Interviewer: A glutamate on a target helix lies against both a tyrosine and a valine of our starting minibinder. The target is a phage tail assembly protein from Methylobacterium.

Target sequence: MPTVTLKKPIILGERQFAVIDIDEPTLGGIAAHEVSLASTGSETAALMAMLAAETGWPMDAVRKIKASEMEALAEILLPFAKGDPSGESGEASPPMSPIS

Starting binder: SEEMERLVDEALDILIEIAERGLSKETQKRILKAFKENSGGLSYIKVAVGMLIEALKEKDYETARDVIEDVAEEGVDLEGVIKKLREI

A model of the two together, with the target as the first chain:
């Protein structure tokens, strides 16, 4: 079970956010990624939107995730959003690019 | 350290000025280049700069400052970053 526990919990007022349970992304999460990428042109903004949709976390919490941990989450999530539906991508592809 | 905190605050101040002029795609690329060239090969520098830019867009300067501080603690040369940012 792919679960990521943040080294330091994110605290927003009385709420704490520490555990991200990353199952295979839903079409809703993939759609959030595509909508954000189209509107912002930012892969990072798209990743954050996808993560917020998949976790139900407020964007304020997602923005406070450490960049090193966000990079680890990207390695888990982006193959599903950009690559082959099987989650395997190791080469450049005319329809889609692999995530390195 | 007090010197690192001063450099973080200086970098943030310059970035706020840049953001006030507008964060065009070209400007965002120049910001990324400034950090990347001074990162010593930090693997997540692109993600970090992306998060920094999104924080600046939201005027969430506390988060922007935290990102700058985090990469500096991991070895990014903020003096080099500042020099490059002043060219923008």
């Amino acid at each position: 079970m792919p679960t990521v526990t943040l080294k330091k919990p994110i605290i927003l007022g009385e709420r704490q956010f520490a555990v991200i349970d990353i199952d295979e992304p839903t079409l809703g999460g993939i759609a959030a990624h595509e909508v954000s990428l189209a509107s912002t042109g930012s892969e990072t903004a798209a990743l954050m939107a996808m993560l917020a949709a998949e976790t139900g976390w407020p964007m304020d919490a997602v923005r406070k995730i450490k960049a090193s941990e966000m990079e680890a989450l990207a390695e888990i999530l982006l193959p599903f959003a950009k690559g082959d539906p099987s989650g395997e991508s190791g080469e450049a592809s005319p329809p889609m690019s692999p995530i390195s | 350290s007090e010197e690192m905190e001063r450099l973080v605050d200086e970098a943030l101040d310059i970035l706020i000025e840049i953001a006030e002029r507008g964060l065009s795609k070209e400007t965002q690329k120049r910001i990324l280049k400034a950090f990347k060239e001074n990162s010593g090969g930090l693997s997540y520098i692109k993600v970090a700069v992306g998060m920094l830019i999104e924080a600046l867009k939201e005027k969430d300067y506390e988060t922007a400052r935290d990102v700058i501080e985090d990469v500096a603690e991991e070895g990014v040369d903020l003096e080099g970053v500042i020099k490059k940012l002043r060219e923008i």

How do the two meet?

Designer: Every structure and every conclusion about binding here comes from computational prediction, not measurement. That glutamate is the target's E71. The binder approaches it and the surrounding helices with a loop and its third and fourth helices.

Interviewer: The first candidate makes the binder replacements Y44H and T63L. Y44, in the loop, rests against target A67, S68 and E71, while T63, in helix 4, hydrogen-bonds to target K64. What happens?

Designer: Predicted affinity rises, and this becomes the working design. H44 keeps the tyrosine's partners, and L63 lies against target R63. Leucine may suit the nonpolar stem of arginine, though either replacement could be responsible.

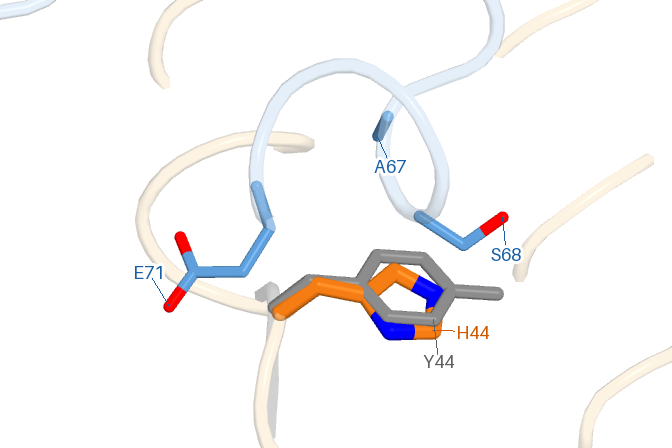
Y44H beside target A67, S68 and E71, with the old side chain gray, the new one orange and target residues blue. The close-ups each come from a single predicted structure, whose polar contacts are dashed; the discussion ignores those that don't recur across predictions.

Interviewer: What about R30E, V47W and K84I? V47, in helix 3, touches target A67, M70 and E71; the other two have no lasting target contact.

Designer: Together they are predicted to strengthen binding, so all are kept. W47 spreads across target T44, L47, E71, A74 and L78, and binder S43 gains a hydrogen bond to E71. E30 and I84 stay out of contact. The broad ring plausibly covers nonpolar surface that valine cannot reach, but its contribution isn't isolated.

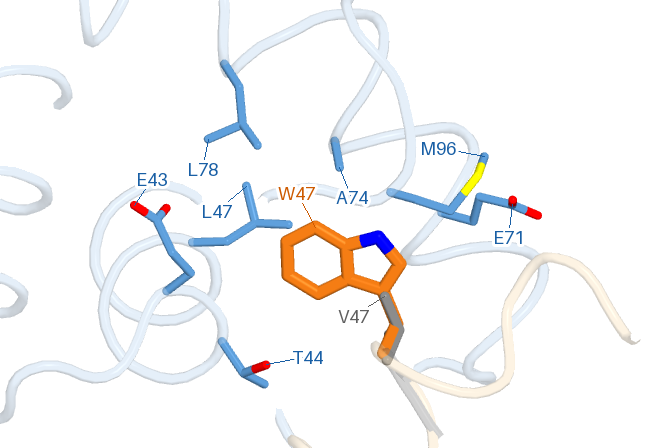
V47W with target T44, L47, E71, A74 and L78.

Interviewer: Next come L32F, L63A and D70V. Binder L32 has no stable target partner, L63 leans on target R63 and K64, and D70, in helix 4, forms a salt bridge with target K66.

Designer: Predicted affinity falls sharply, and no reliable bound arrangement emerges. Alanine offers less packing surface and valine cannot pair with lysine's charge, so both are suspects. F32 might also disturb the binder's fold.

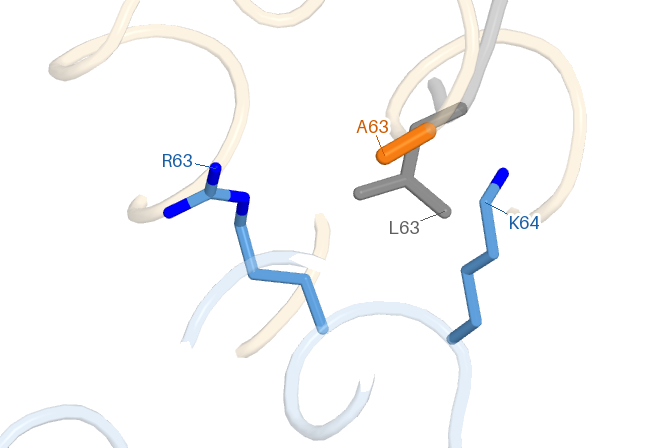
L63A near target R63 and K64.

Interviewer: And K25R with H44Y? K25, in helix 2, makes no regular target contact, while H44 sits against target A67, S68 and E71.

Designer: Predicted affinity is lower, so the working design stands. Y44 meets the same residues, and R25 only grazes target G41. The contacts don't explain the drop. It fits a preference for histidine, although K25R could contribute.

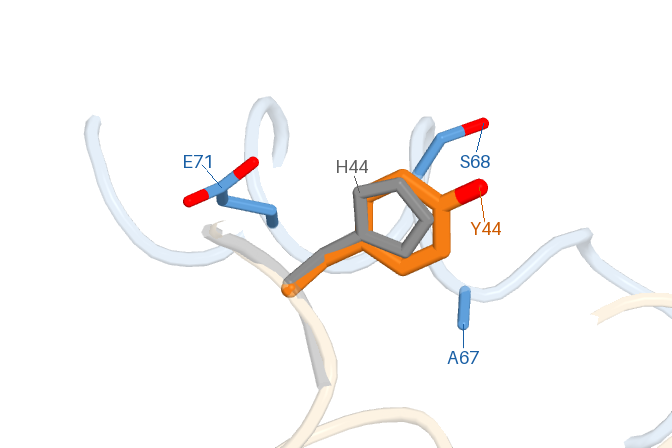
H44Y against target A67, S68 and E71.

Interviewer: Take E54N and L63D. E54, in helix 3, hydrogen-bonds to target S42 and rests on A45 and M48; L63 touches target R63 and K64.

Designer: This pair is predicted to weaken binding greatly. N54 retains only M48, and D63 trades its packing for a salt bridge with K64. Both new side chains offer less nonpolar surface, and the added charge pair apparently cannot compensate.

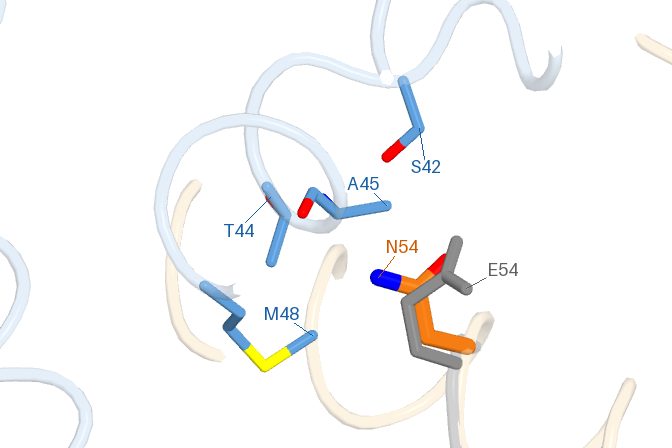
E54N with target S42, T44, A45 and M48.

Interviewer: How do S43D, H44M and K46E fare? S43 hydrogen-bonds to target E71, H44 contacts target A67, S68 and E71, and K46, in helix 3, has no consistent partner.

Designer: Predicted affinity is far lower, with no dependable placement of the binder. Adding acids and removing a lysine near the target's E71 may cause repulsion, and methionine lacks histidine's polar ring.

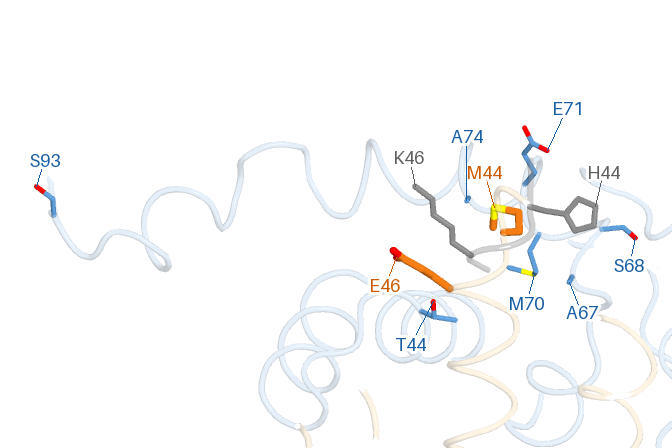
H44M and K46E near target T44, A67, S68, M70 and E71.

Interviewer: Consider K46G with W47F. K46 holds nothing steadily, and W47 covers target T44, L47, E71, A74 and L78.

Designer: Predicted affinity falls steeply, and the binder's position is uncertain. Phenylalanine may cover too little of that patch, while glycine could loosen helix 3.

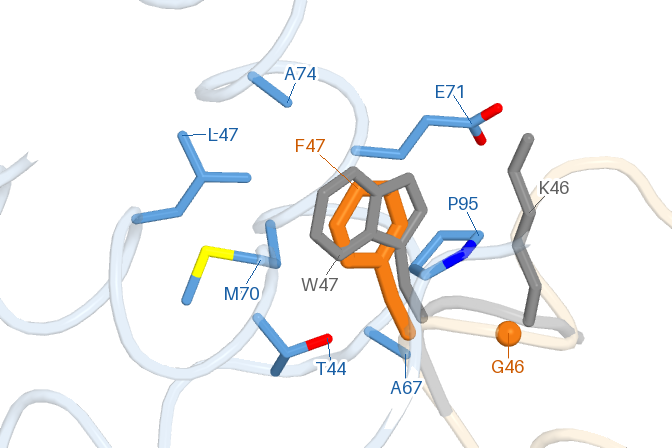
W47F and K46G near target T44, L47, M70, E71 and A74.

Interviewer: Now V8I and M51I. V8, in helix 1, has no lasting target contact; M51, in helix 3, lies against target A67 and M70.

Designer: Predicted affinity is higher, and both join the working design. I51 touches target M48 and A67, while I8 remains off the interface. Binder D70 loses its packing against K66 but keeps the salt bridge. A compact, branched side chain may fit here better than flexible methionine, though I8 could help within the fold.

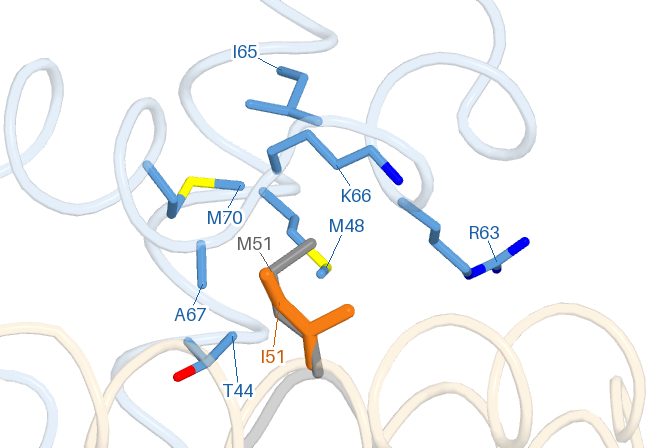
M51I among target M48, A67 and M70.

Interviewer: What of E58V and D60E? E58, in helix 3, rests on target R63, and the binder's D60, in a loop, brushes target K64.

Designer: Predicted affinity is essentially unchanged, so neither is adopted. V58 still lies against R63, suggesting that this contact needs no charge. E60 comes near the target's own D60, a like charge, and binder E54 loses its hydrogen bond to S42. These changes may be minor or may offset a gain.

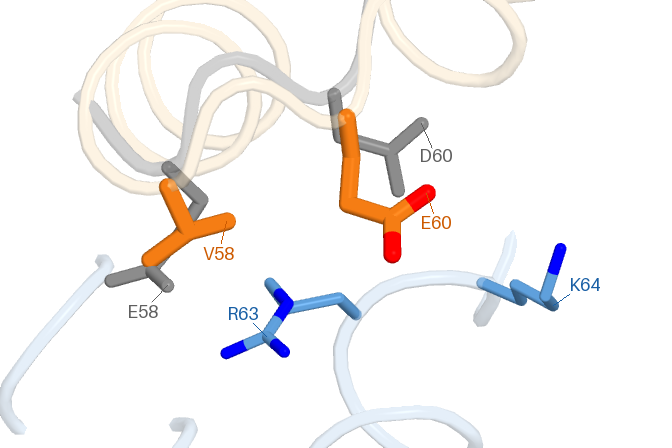
E58V and D60E near target R63 and K64.

Interviewer: Then there are K29Y and A48I. K29, in helix 2, lacks a stable target contact, and A48, in helix 3, just reaches target A67.

Designer: They are predicted to weaken binding severely, leaving no trustworthy complex. There may be too little room for isoleucine beside A67, although an effect of Y29 cannot be excluded.

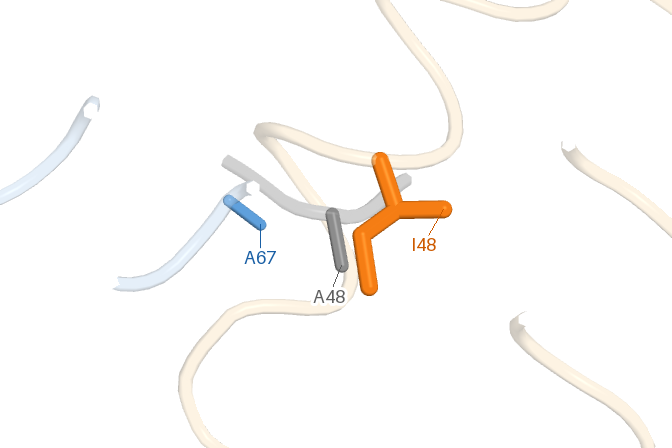
A48I beside target A67.

Interviewer: Suppose we combine K46M, I51L and E58F. K46 has no regular partner, I51 meets target M48 and A67, and E58 meets target R63.

Designer: Predicted affinity is much lower, and the binder finds no convincing position. All the new side chains are hydrophobic, so that property alone seems insufficient. Leucine's different branching or phenylalanine's bulk might spoil the fit, or the lysine may be missed.

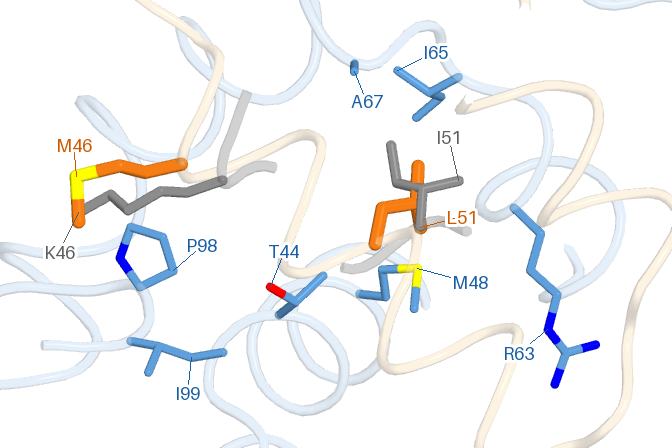
I51L and K46M near target T44, M48, R63, I65 and A67.

Interviewer: What about A48R, G50R and I51E, all in helix 3? A48 skims target A67, G50 skims target T44, and I51 sits on target M48 and A67.

Designer: Predicted affinity falls a long way, without a credible bound structure. Long arginines probably crowd the places where small residues approach the target, and glutamate would put a charge against nonpolar neighbours.

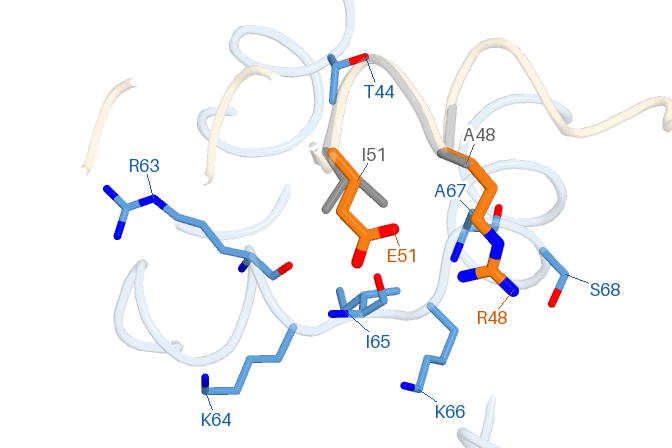
I51E and A48R, laid onto the earlier design's pose, near target T44, R63, K66 and A67.

Interviewer: Another candidate pairs E54N with D60E. E54 has its hydrogen bond to target S42 and lies on A45 and M48, while binder D60 lightly touches target K64.

Designer: Predicted affinity is substantially lower. N54 only brushes target A45, M48 and R63, and E60 again approaches the target's D60. Since D60E was tolerated alongside E58V, suspicion falls on N54. That earlier candidate also lost the S42 bond without a net cost, so reduced packing seems the likelier cause.

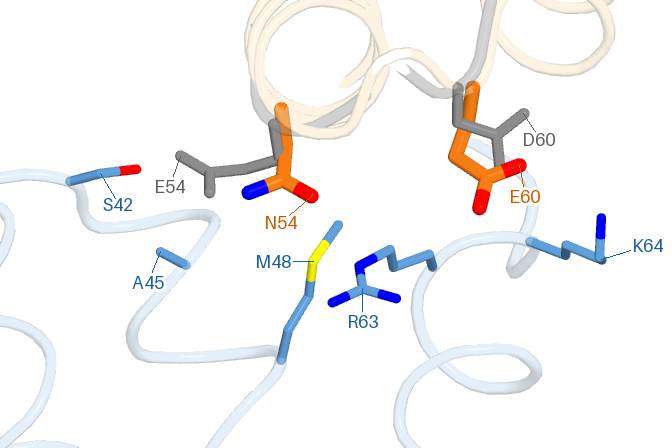
E54N and D60E with target S42, A45, M48, R63 and K64.

Interviewer: And exchanging two residues, W47I with I51W? In the working design, W47 spans target E43, T44, L47, M70, E71, A74 and L78; I51 touches target M48 and A67.

Designer: The exchange is predicted to weaken binding drastically, and the docking becomes unreliable. Composition is identical, so placement appears to matter: isoleucine may leave the broad patch uncovered while tryptophan overfills the tighter spot.

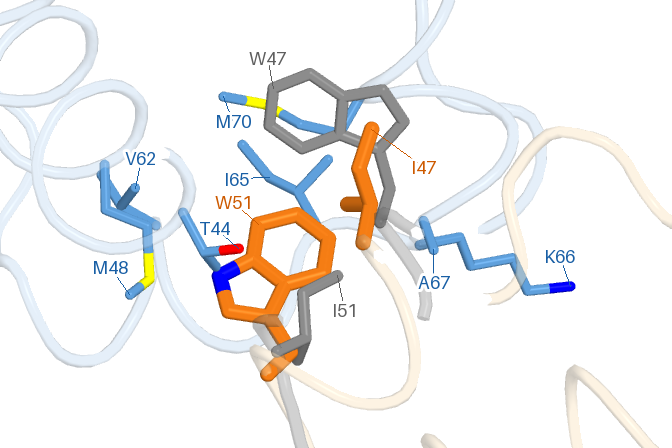
I51W and W47I near target T44, M48, I65, A67 and M70.

Interviewer: How about E58A and L63M? Both old residues touch target R63, and L63 also reaches target K64.

Designer: Predicted affinity falls markedly. A58 has no lasting contact, and M63 keeps only K64, so neither holds R63. Elsewhere, binder W47 loses target E43, and E54 shifts from target M48 to T44. Uncovering R63 may let the interface slip, but the blame can't be divided.

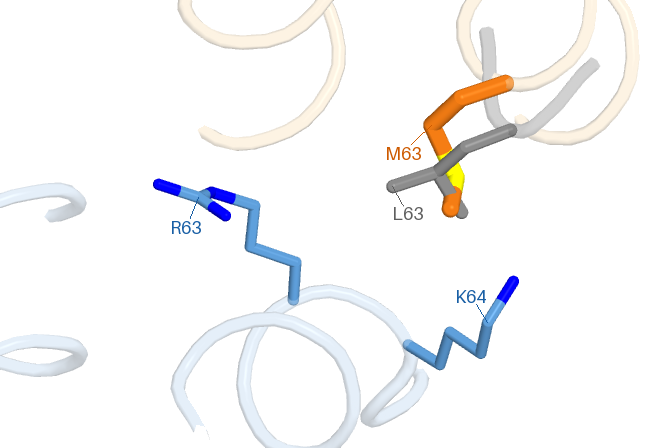
L63M beside target R63 and K64.

Interviewer: Take S43D, W47F and E58T. S43 hydrogen-bonds to target E71, W47 covers the patch around target L47 and A74, and E58 rests on target R63.

Designer: Predicted affinity is far lower, and no bound position is well supported. D43 would face a like charge in E71, and F47 offers a smaller ring. Both appeared in earlier candidates with large losses, but never alone, and T58 adds another unknown.

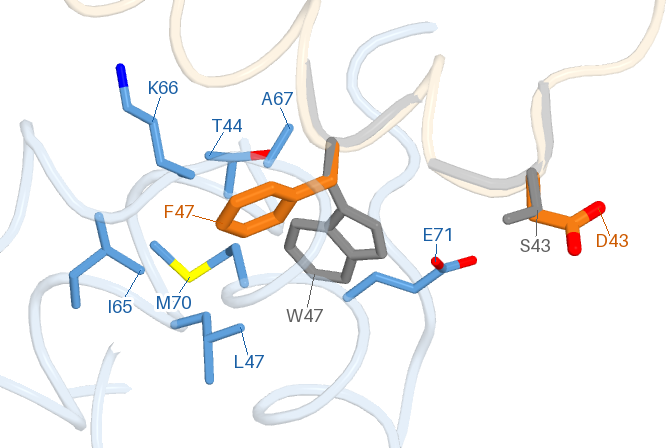
W47F and S43D, laid onto the earlier design's pose, near target T44, L47, M70 and E71.

Interviewer: What happens with L32K and W47V? Binder L32, in helix 2, has no steady target partner, while W47 stretches from target E43 and T44 across to L78.

Designer: Predicted affinity falls heavily, with no reliable complex. Valine presumably gives up the ring's coverage. Earlier designs did dock with V47, however, so K32 may add damage by putting a charge into the binder's core.

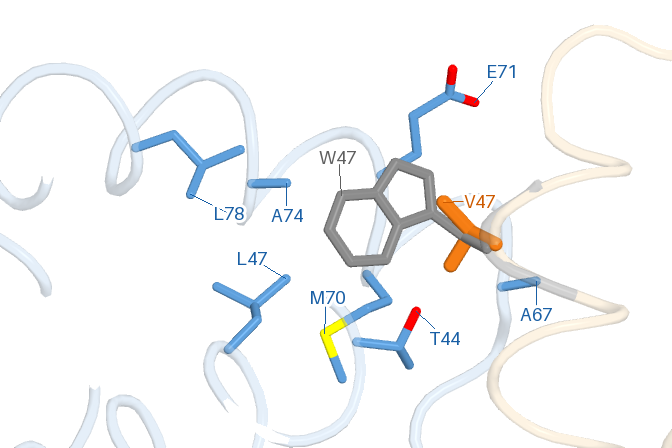
W47V with target T44, L47, M70, E71, A74 and L78.

Interviewer: Which design comes out best overall?

Designer: The working design carrying V8I, R30E, Y44H, V47W, M51I, T63L and K84I. Its predicted affinity is far higher than the starting binder's, and its interface is modelled with confidence.

Final binder: SEEMERLIDEALDILIEIAERGLSKETQKEILKAFKENSGGLSHIKWAVGILIEALKEKDYELARDVIEDVAEEGVDLEGVIKILREI

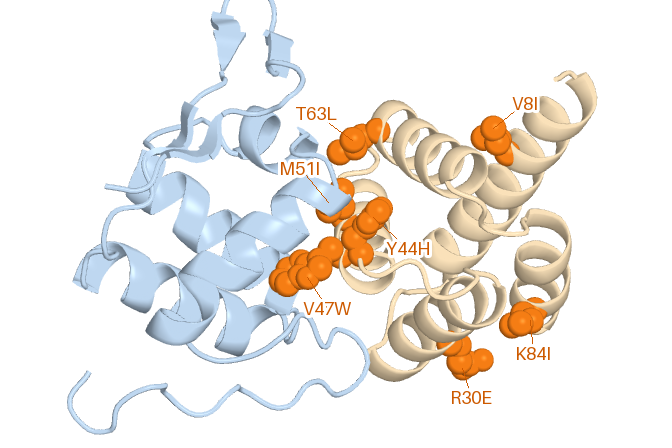
The whole final complex, with the target pale blue, the binder pale orange and side chains that differ from the start as orange spheres.

Interviewer: So what does this target want from a binder?

Designer: The predictions favor a large aromatic, tryptophan, at binder position 47, over the target patch that includes L47, M70, A74 and L78. They favor a compact isoleucine at 51 against target M48 and A67, and leucine at 63 along target R63 and K64. Position 58 seems to need enough side chain to reach R63, whether glutamate or valine.

Around these, the favored design has serine 43 and histidine 44 at target E71, glutamate 54 reaching target S42, A45 and M48, and aspartate 70 paired with target K66. Because replacements came in groups, each preference is an inference. The predictions argue against extra acids near target E71, bulk at binder positions 48 and 50, charge or a large ring at 51, and smaller side chains at 47, 54 or 63.